Substitutions in a nanobody designed against a phage major tail protein

The target was a phage major tail protein, or possibly one domain of it: MSENQKILPVVNISKLYAAHLKTETLEKIDFDTPRYLEGVKQLGIKPKQNSDDYYHEGRKVLTEQTLEDITVTINITDLTDEDECYLMGHKLAKTGGFIRNGNDIAPTVAFLYEADKAQGVKQYGILYAGTCGLGDETIKDQEGKTNYQSKQIQASFRPLINGKWQYKVSSDSPNVTQEFLKNFFNQVTLAEELEEQTDNKVTQ

The starting nanobody, numbered sequentially like the target, was: QLQLVESGGGLVQAGGSMRLSCAASGSIKMQTMGWHRQAPGKQRELVAAITDRVTDYDDSVKGRFTISRDNTKNTVYLQMNSLKVEDTAVYYCARWSFNTGEAAYWGQGTQVTVSS

All structures were computed, and the effect of each substitution was judged from the predicted interface rather than measured.

Round 1 changed binder valine 54 to leucine in CDR2 and asparagine 99 to valine in CDR3, and the pair was computed to be strongly unfavorable. Val54 had rested against target Glu24, while Asn99 had only grazed target Glu193. The variant could not be placed reliably on the target, and these modest contacts did not explain so large a loss. The starting design remained the baseline.

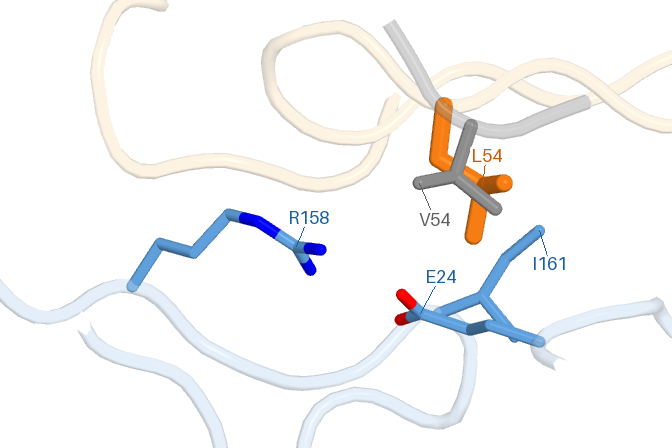
Valine 54 to leucine near target Glu24, Arg158 and Ile161, with the old side chain in gray, the new one in orange and target residues in blue. Only one of the repeated predictions is pictured each time, with dashes for its possible hydrogen bonds; the text counts only contacts that most of the models share.

Round 2 combined threonine 51 to tryptophan with valine 54 to histidine, both in CDR2, and underperformed the baseline in silico. Binder Thr51 had lain against the target loop at Pro159, Leu160 and Ile161. No dependable pose emerged, possibly because an indole ring was too bulky there, although the histidine could also have contributed. Neither substitution was kept.

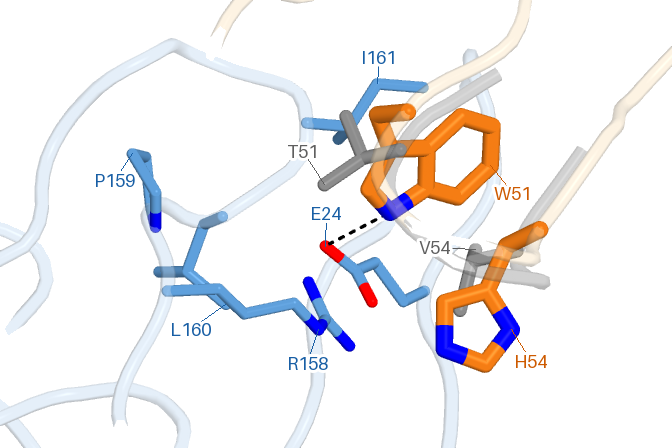
Threonine 51 to tryptophan and valine 54 to histidine, with target Glu24 and Arg158 through Ile161.

In round 3, aspartate 56 to threonine in CDR2 was computed to be highly unfavorable and was discarded. Binder Asp56 had contacted target Thr25 and Leu26 and hydrogen bonded to the Leu26 backbone. With threonine, the binding mode became uncertain. Its branched side chain may have fitted this site poorly while failing to reproduce the carboxylate's bond.

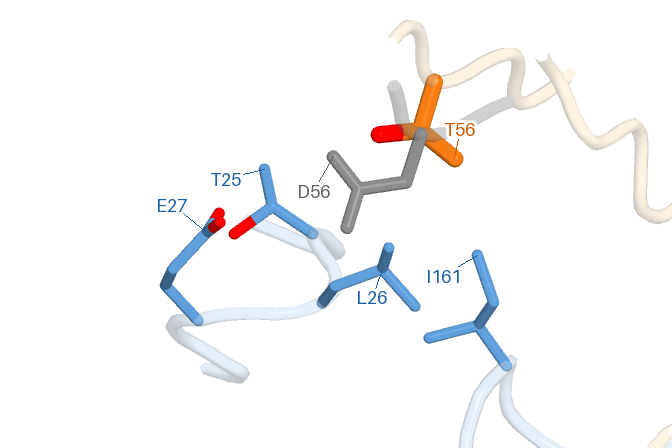
Aspartate 56 to threonine beside target Thr25, Leu26, Glu27 and Ile161.

Round 4 paired aspartate 52 to alanine in CDR2 with threonine 100 to glutamine in CDR3. The variant underperformed in silico and was dropped. Binder Asp52 had formed a salt bridge with target Arg158, and Thr100 had made a backbone hydrogen bond to target Glu193. Alanine cannot pair with a charge, which offered one explanation, but the variant had no reliable pose and the two effects were not separated.

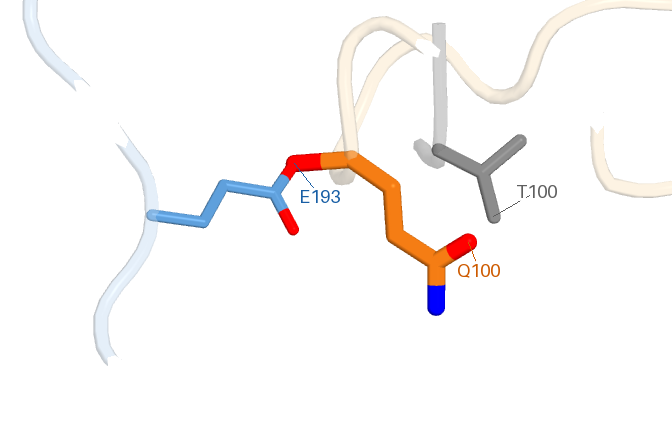
Threonine 100 to glutamine next to target Glu193.

Round 5 changed tryptophan 96 to phenylalanine in CDR3, which was computed to be favorable. The tryptophan had leaned on target Leu26, whereas the phenylalanine lay against target Asn162, suggesting that a smaller aromatic ring settled more easily beside that loop. The gain came despite binder Met30 losing contact with target Pro159 and binder Thr32 losing its bond to the target Ile161 backbone. Binder Asp59 and Glu102 also came near like charges, target Glu27 and Glu193 respectively. This variant became the baseline.

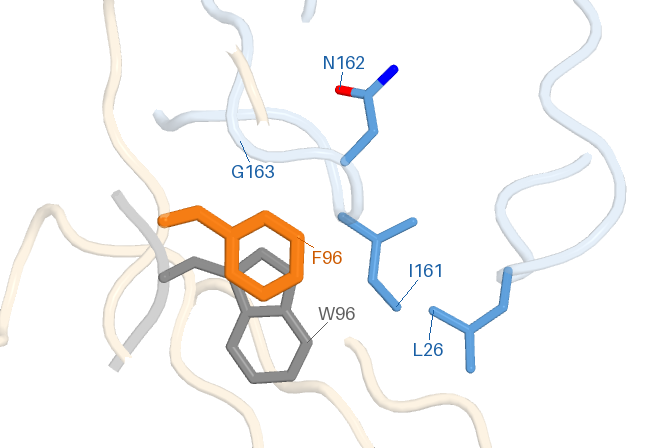
Tryptophan 96 to phenylalanine among target Leu26, Ile161, Asn162 and Gly163.

Round 6 made two CDR1 substitutions, serine 27 to isoleucine and threonine 32 to arginine, and underperformed by a wide margin in silico. Binder Ser27 had only skimmed target Thr66 and Leu67, but Thr32 had hydrogen bonded to the backbone of target Leu160 and fitted against Ile161 and Gly163. A long, charged arginine probably could not occupy that close site. The variant lacked a credible pose and was not retained.

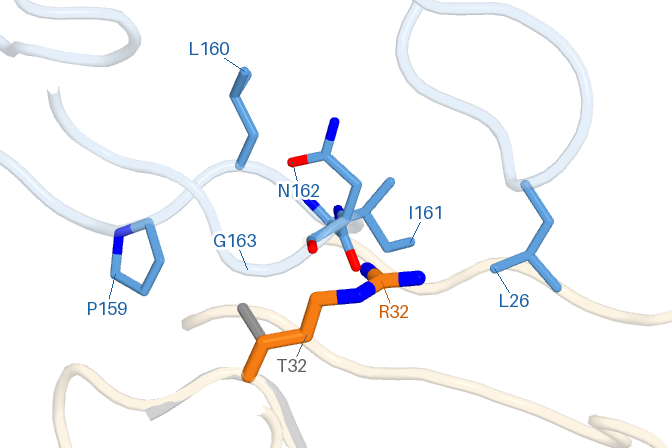
Threonine 32 to arginine, superimposed on the earlier design's pose, with target Leu26 and Pro159 through Gly163.

In round 7, threonine 32 to valine alone was computed to be strongly unfavorable. The complex was no longer well defined, and the baseline stood. Valine has nearly the shape of threonine but carries a methyl in place of the hydroxyl. The result therefore pointed to that hydroxyl, and its bond to the target Leu160 backbone, as the important feature.

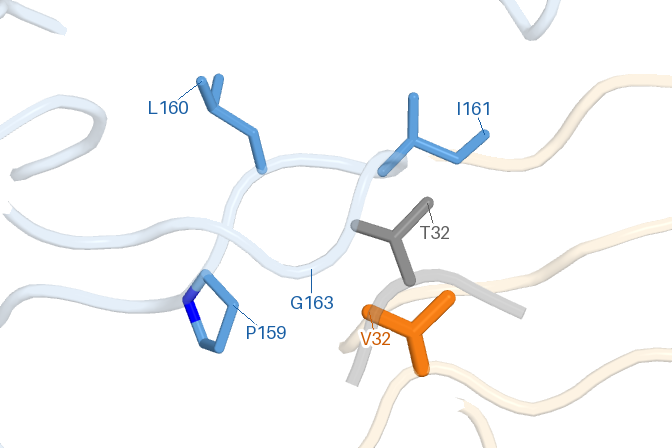
Threonine 32 to valine with target Pro159, Leu160, Ile161 and Gly163.

Round 8 combined threonine 32 to valine with phenylalanine 96 to isoleucine, and underperformed in silico. Binder Val32 still met target Ile161 and Gly163 but made no bond to Leu160, and binder Ile96 found no consistent partner. The nanobody shifted, gaining contacts that included a backbone hydrogen bond from its Ser27 to target Asp52 and packing of its Lys29 against target Glu68. This rearrangement may explain why the loss was smaller than with valine alone. The baseline was unchanged.

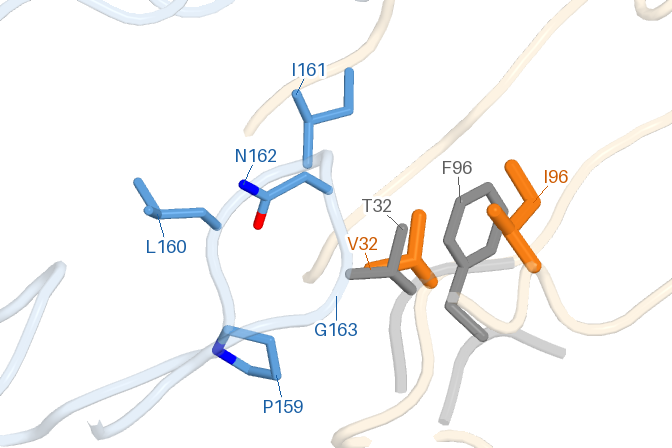
Threonine 32 to valine and phenylalanine 96 to isoleucine along target Pro159 through Gly163.

Round 9 introduced threonine 51 to tyrosine in CDR2 and serine 97 to histidine in CDR3, a combination computed to be highly unfavorable. In the baseline, binder Thr51 bonded to the backbone of target Pro159 and touched Leu160 and Ile161, while binder Ser97 just reached target Gly163. As in round 2, an aromatic residue at position 51 coincided with an unresolved pose, consistent with crowding, though neither round isolated it. Both substitutions were set aside.

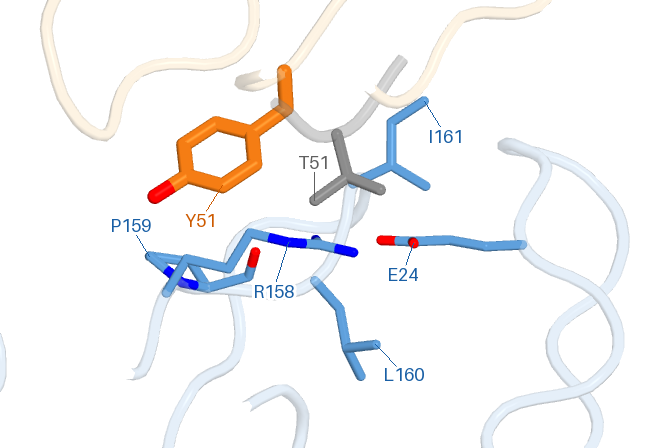
Threonine 51 to tyrosine near target Glu24 and Arg158 through Ile161.

Round 10 changed glutamine 31 to tyrosine in CDR1 and threonine 51 to alanine in CDR2, and outperformed the baseline in silico. Binder Gln31 had made only glancing contact with target Leu67 and Pro159, whereas Tyr31 hydrogen bonded to the Leu67 backbone. Binder Ala51 gave up the threonine's bond to Pro159 but sat against that residue. Binder Val54 also reached target Arg158, and binder Glu102 was no longer close to target Glu193. The new bond, a closer fit at position 51, or both may have helped. The pair was carried forward.

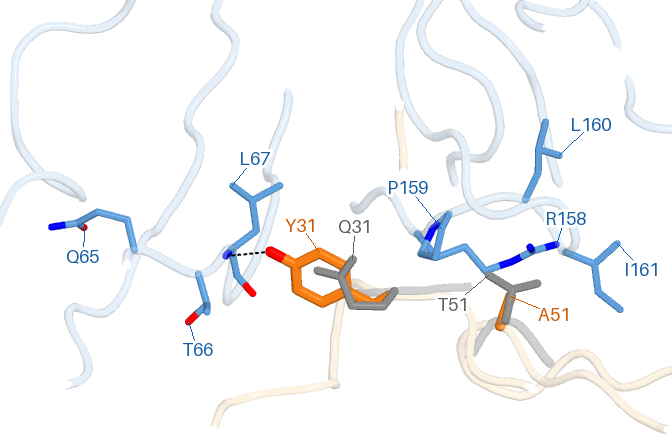
Threonine 51 to alanine and glutamine 31 to tyrosine, with target Gln65 through Leu67 and Arg158 through Ile161.

In round 11, aspartate 56 to glycine in CDR2 and phenylalanine 98 to proline in CDR3 were together computed to be favorable. Binder Gly56 lost the bond to target Leu26 and only brushed the surface. Binder Phe98 had lain against target Leu67 and Trp165, while Pro98 made marginal contact with Gly163, Lys164 and Trp165. Binder Ala51 gained contact with target Ile161, but binder Thr32 lost a bond to the target Gly163 backbone and binder Asp58 approached the like-charged target Glu27.

These contacts did not explain the gain. Glycine frees the backbone and proline restricts it, so loop shape may have mattered. Unlike threonine in round 3, glycine was tolerated at position 56, showing that the aspartate's bond was dispensable in this setting. Both substitutions entered the baseline.

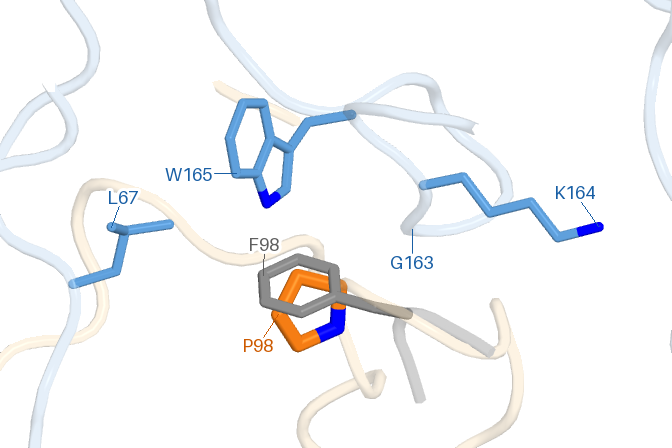
Phenylalanine 98 to proline beside target Leu67, Gly163, Lys164 and Trp165.

Round 12 changed threonine 100 to asparagine in CDR3 and was computed to be roughly neutral. Both side chains contacted target Glu193, and the asparagine added a hydrogen bond to it. That bond may have done little more than replace bonds to water. The baseline kept threonine.

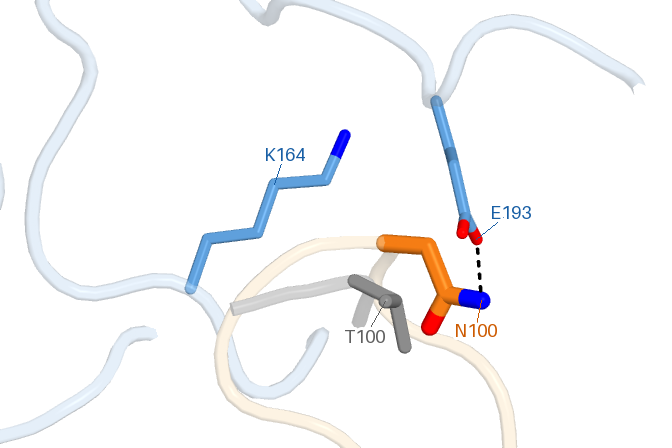
Threonine 100 to asparagine with target Lys164 and Glu193.

In round 13, isoleucine 50 to threonine in CDR2 performed about level with the baseline in silico and was not adopted. Either residue only grazed target Ile161, so the change in polarity probably had little bearing on the interface.

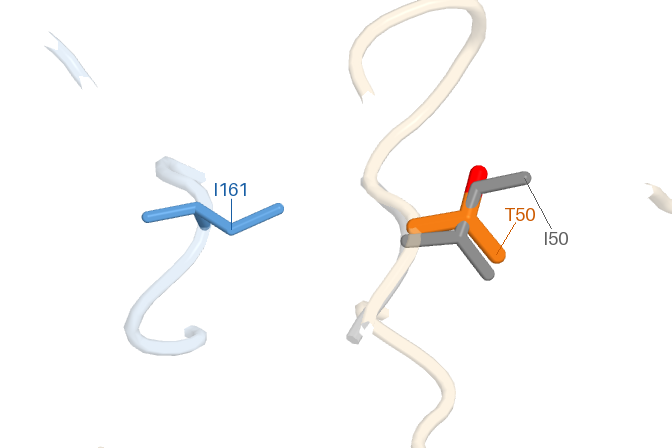
Isoleucine 50 to threonine near target Ile161.

Round 14 paired threonine 32 to phenylalanine in CDR1 with threonine 100 to tyrosine in CDR3, and greatly underperformed in silico. No trustworthy pose was obtained. Phenylalanine removed the hydroxyl facing target Leu160 and added bulk, making it the likelier cause in light of round 7, although a tyrosine beside target Glu193 may have contributed. The pair was rejected.

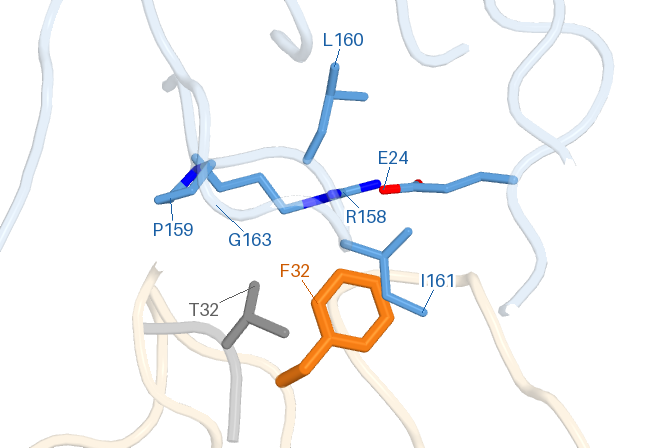
Threonine 32 to phenylalanine with target Glu24, Arg158 through Ile161, and Gly163.

Round 15 changed tyrosine 31 to tryptophan in CDR1 and proline 98 to glutamine in CDR3, which was computed to be unfavorable. Binder Trp31 rested on target Thr66 without the bond to Leu67, while binder Gln98 contacted target Leu67 and Trp165. Binder Leu2 lost a backbone hydrogen bond to target Glu64, and binder Phe96 lost contact with target Gly163. The added packing apparently did not offset these losses, and neither substitution was kept.

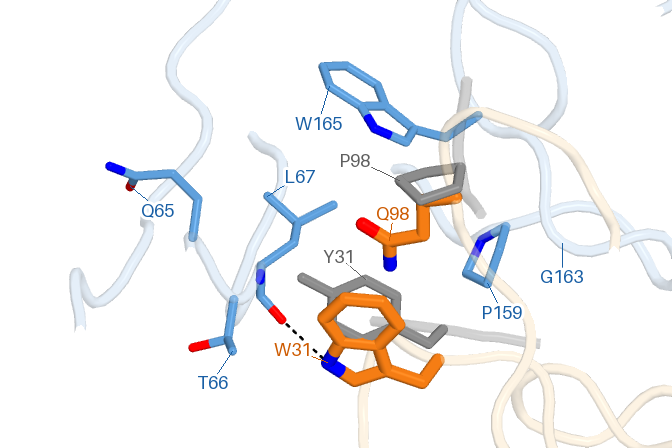
Tyrosine 31 to tryptophan and proline 98 to glutamine, with target Gln65 through Leu67, Pro159, Gly163 and Trp165.

The best design was the round 11 baseline, which carried Tyr31, Ala51, Gly56, Phe96 and Pro98. It far outperformed the starting nanobody in silico and had a confidently predicted interface.

Its sequence was: QLQLVESGGGLVQAGGSMRLSCAASGSIKMYTMGWHRQAPGKQRELVAAIADRVTGYDDSVKGRFTISRDNTKNTVYLQMNSLKVEDTAVYYCARFSPNTGEAAYWGQGTQVTVSS

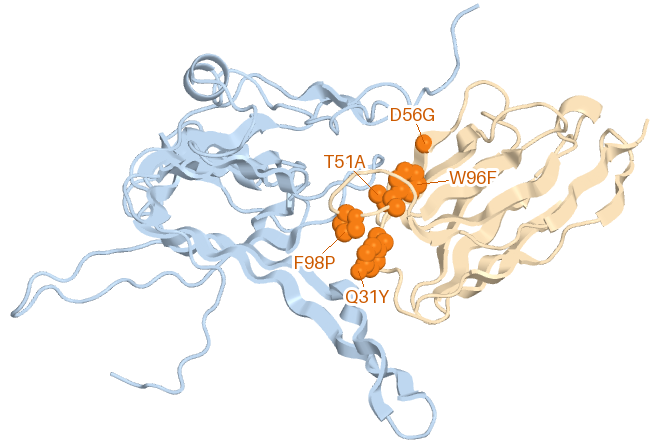
The whole final complex, with the target in pale blue, the binder in pale orange and side chains that differ from the start as orange spheres.

Overall, the predictions favored a binder that fitted closely to the target loop from Arg158 to Gly163 and to the strand from Glu64 to Ile70. The clearest preference was for binder Thr32, a small residue whose hydroxyl could bond to the loop's backbone. Phenylalanine was preferred to tryptophan at binder position 96. Tyr31 bonding to the strand, a small Ala51 against the loop, Gly56 and Pro98 were also favored, but only as members of pairs. Among unchanged binder residues, Gln1 and Leu2 made backbone bonds to target Glu64, Met30 lay along the strand, Leu46 met target Leu26, and Asp52 and Val54 met target Arg158.

The predictions disfavored every variant that replaced binder Thr32, as well as threonine at 56 and the pairs that put a large aromatic at 51 or altered 52 or 54. Threonine at 50 and asparagine at 100 made little difference. Binder Asp58 and Asp59 ended near target Glu27, and binder Glu102 was again near target Glu193, but whether relieving these like charges would improve predicted binding was not tested.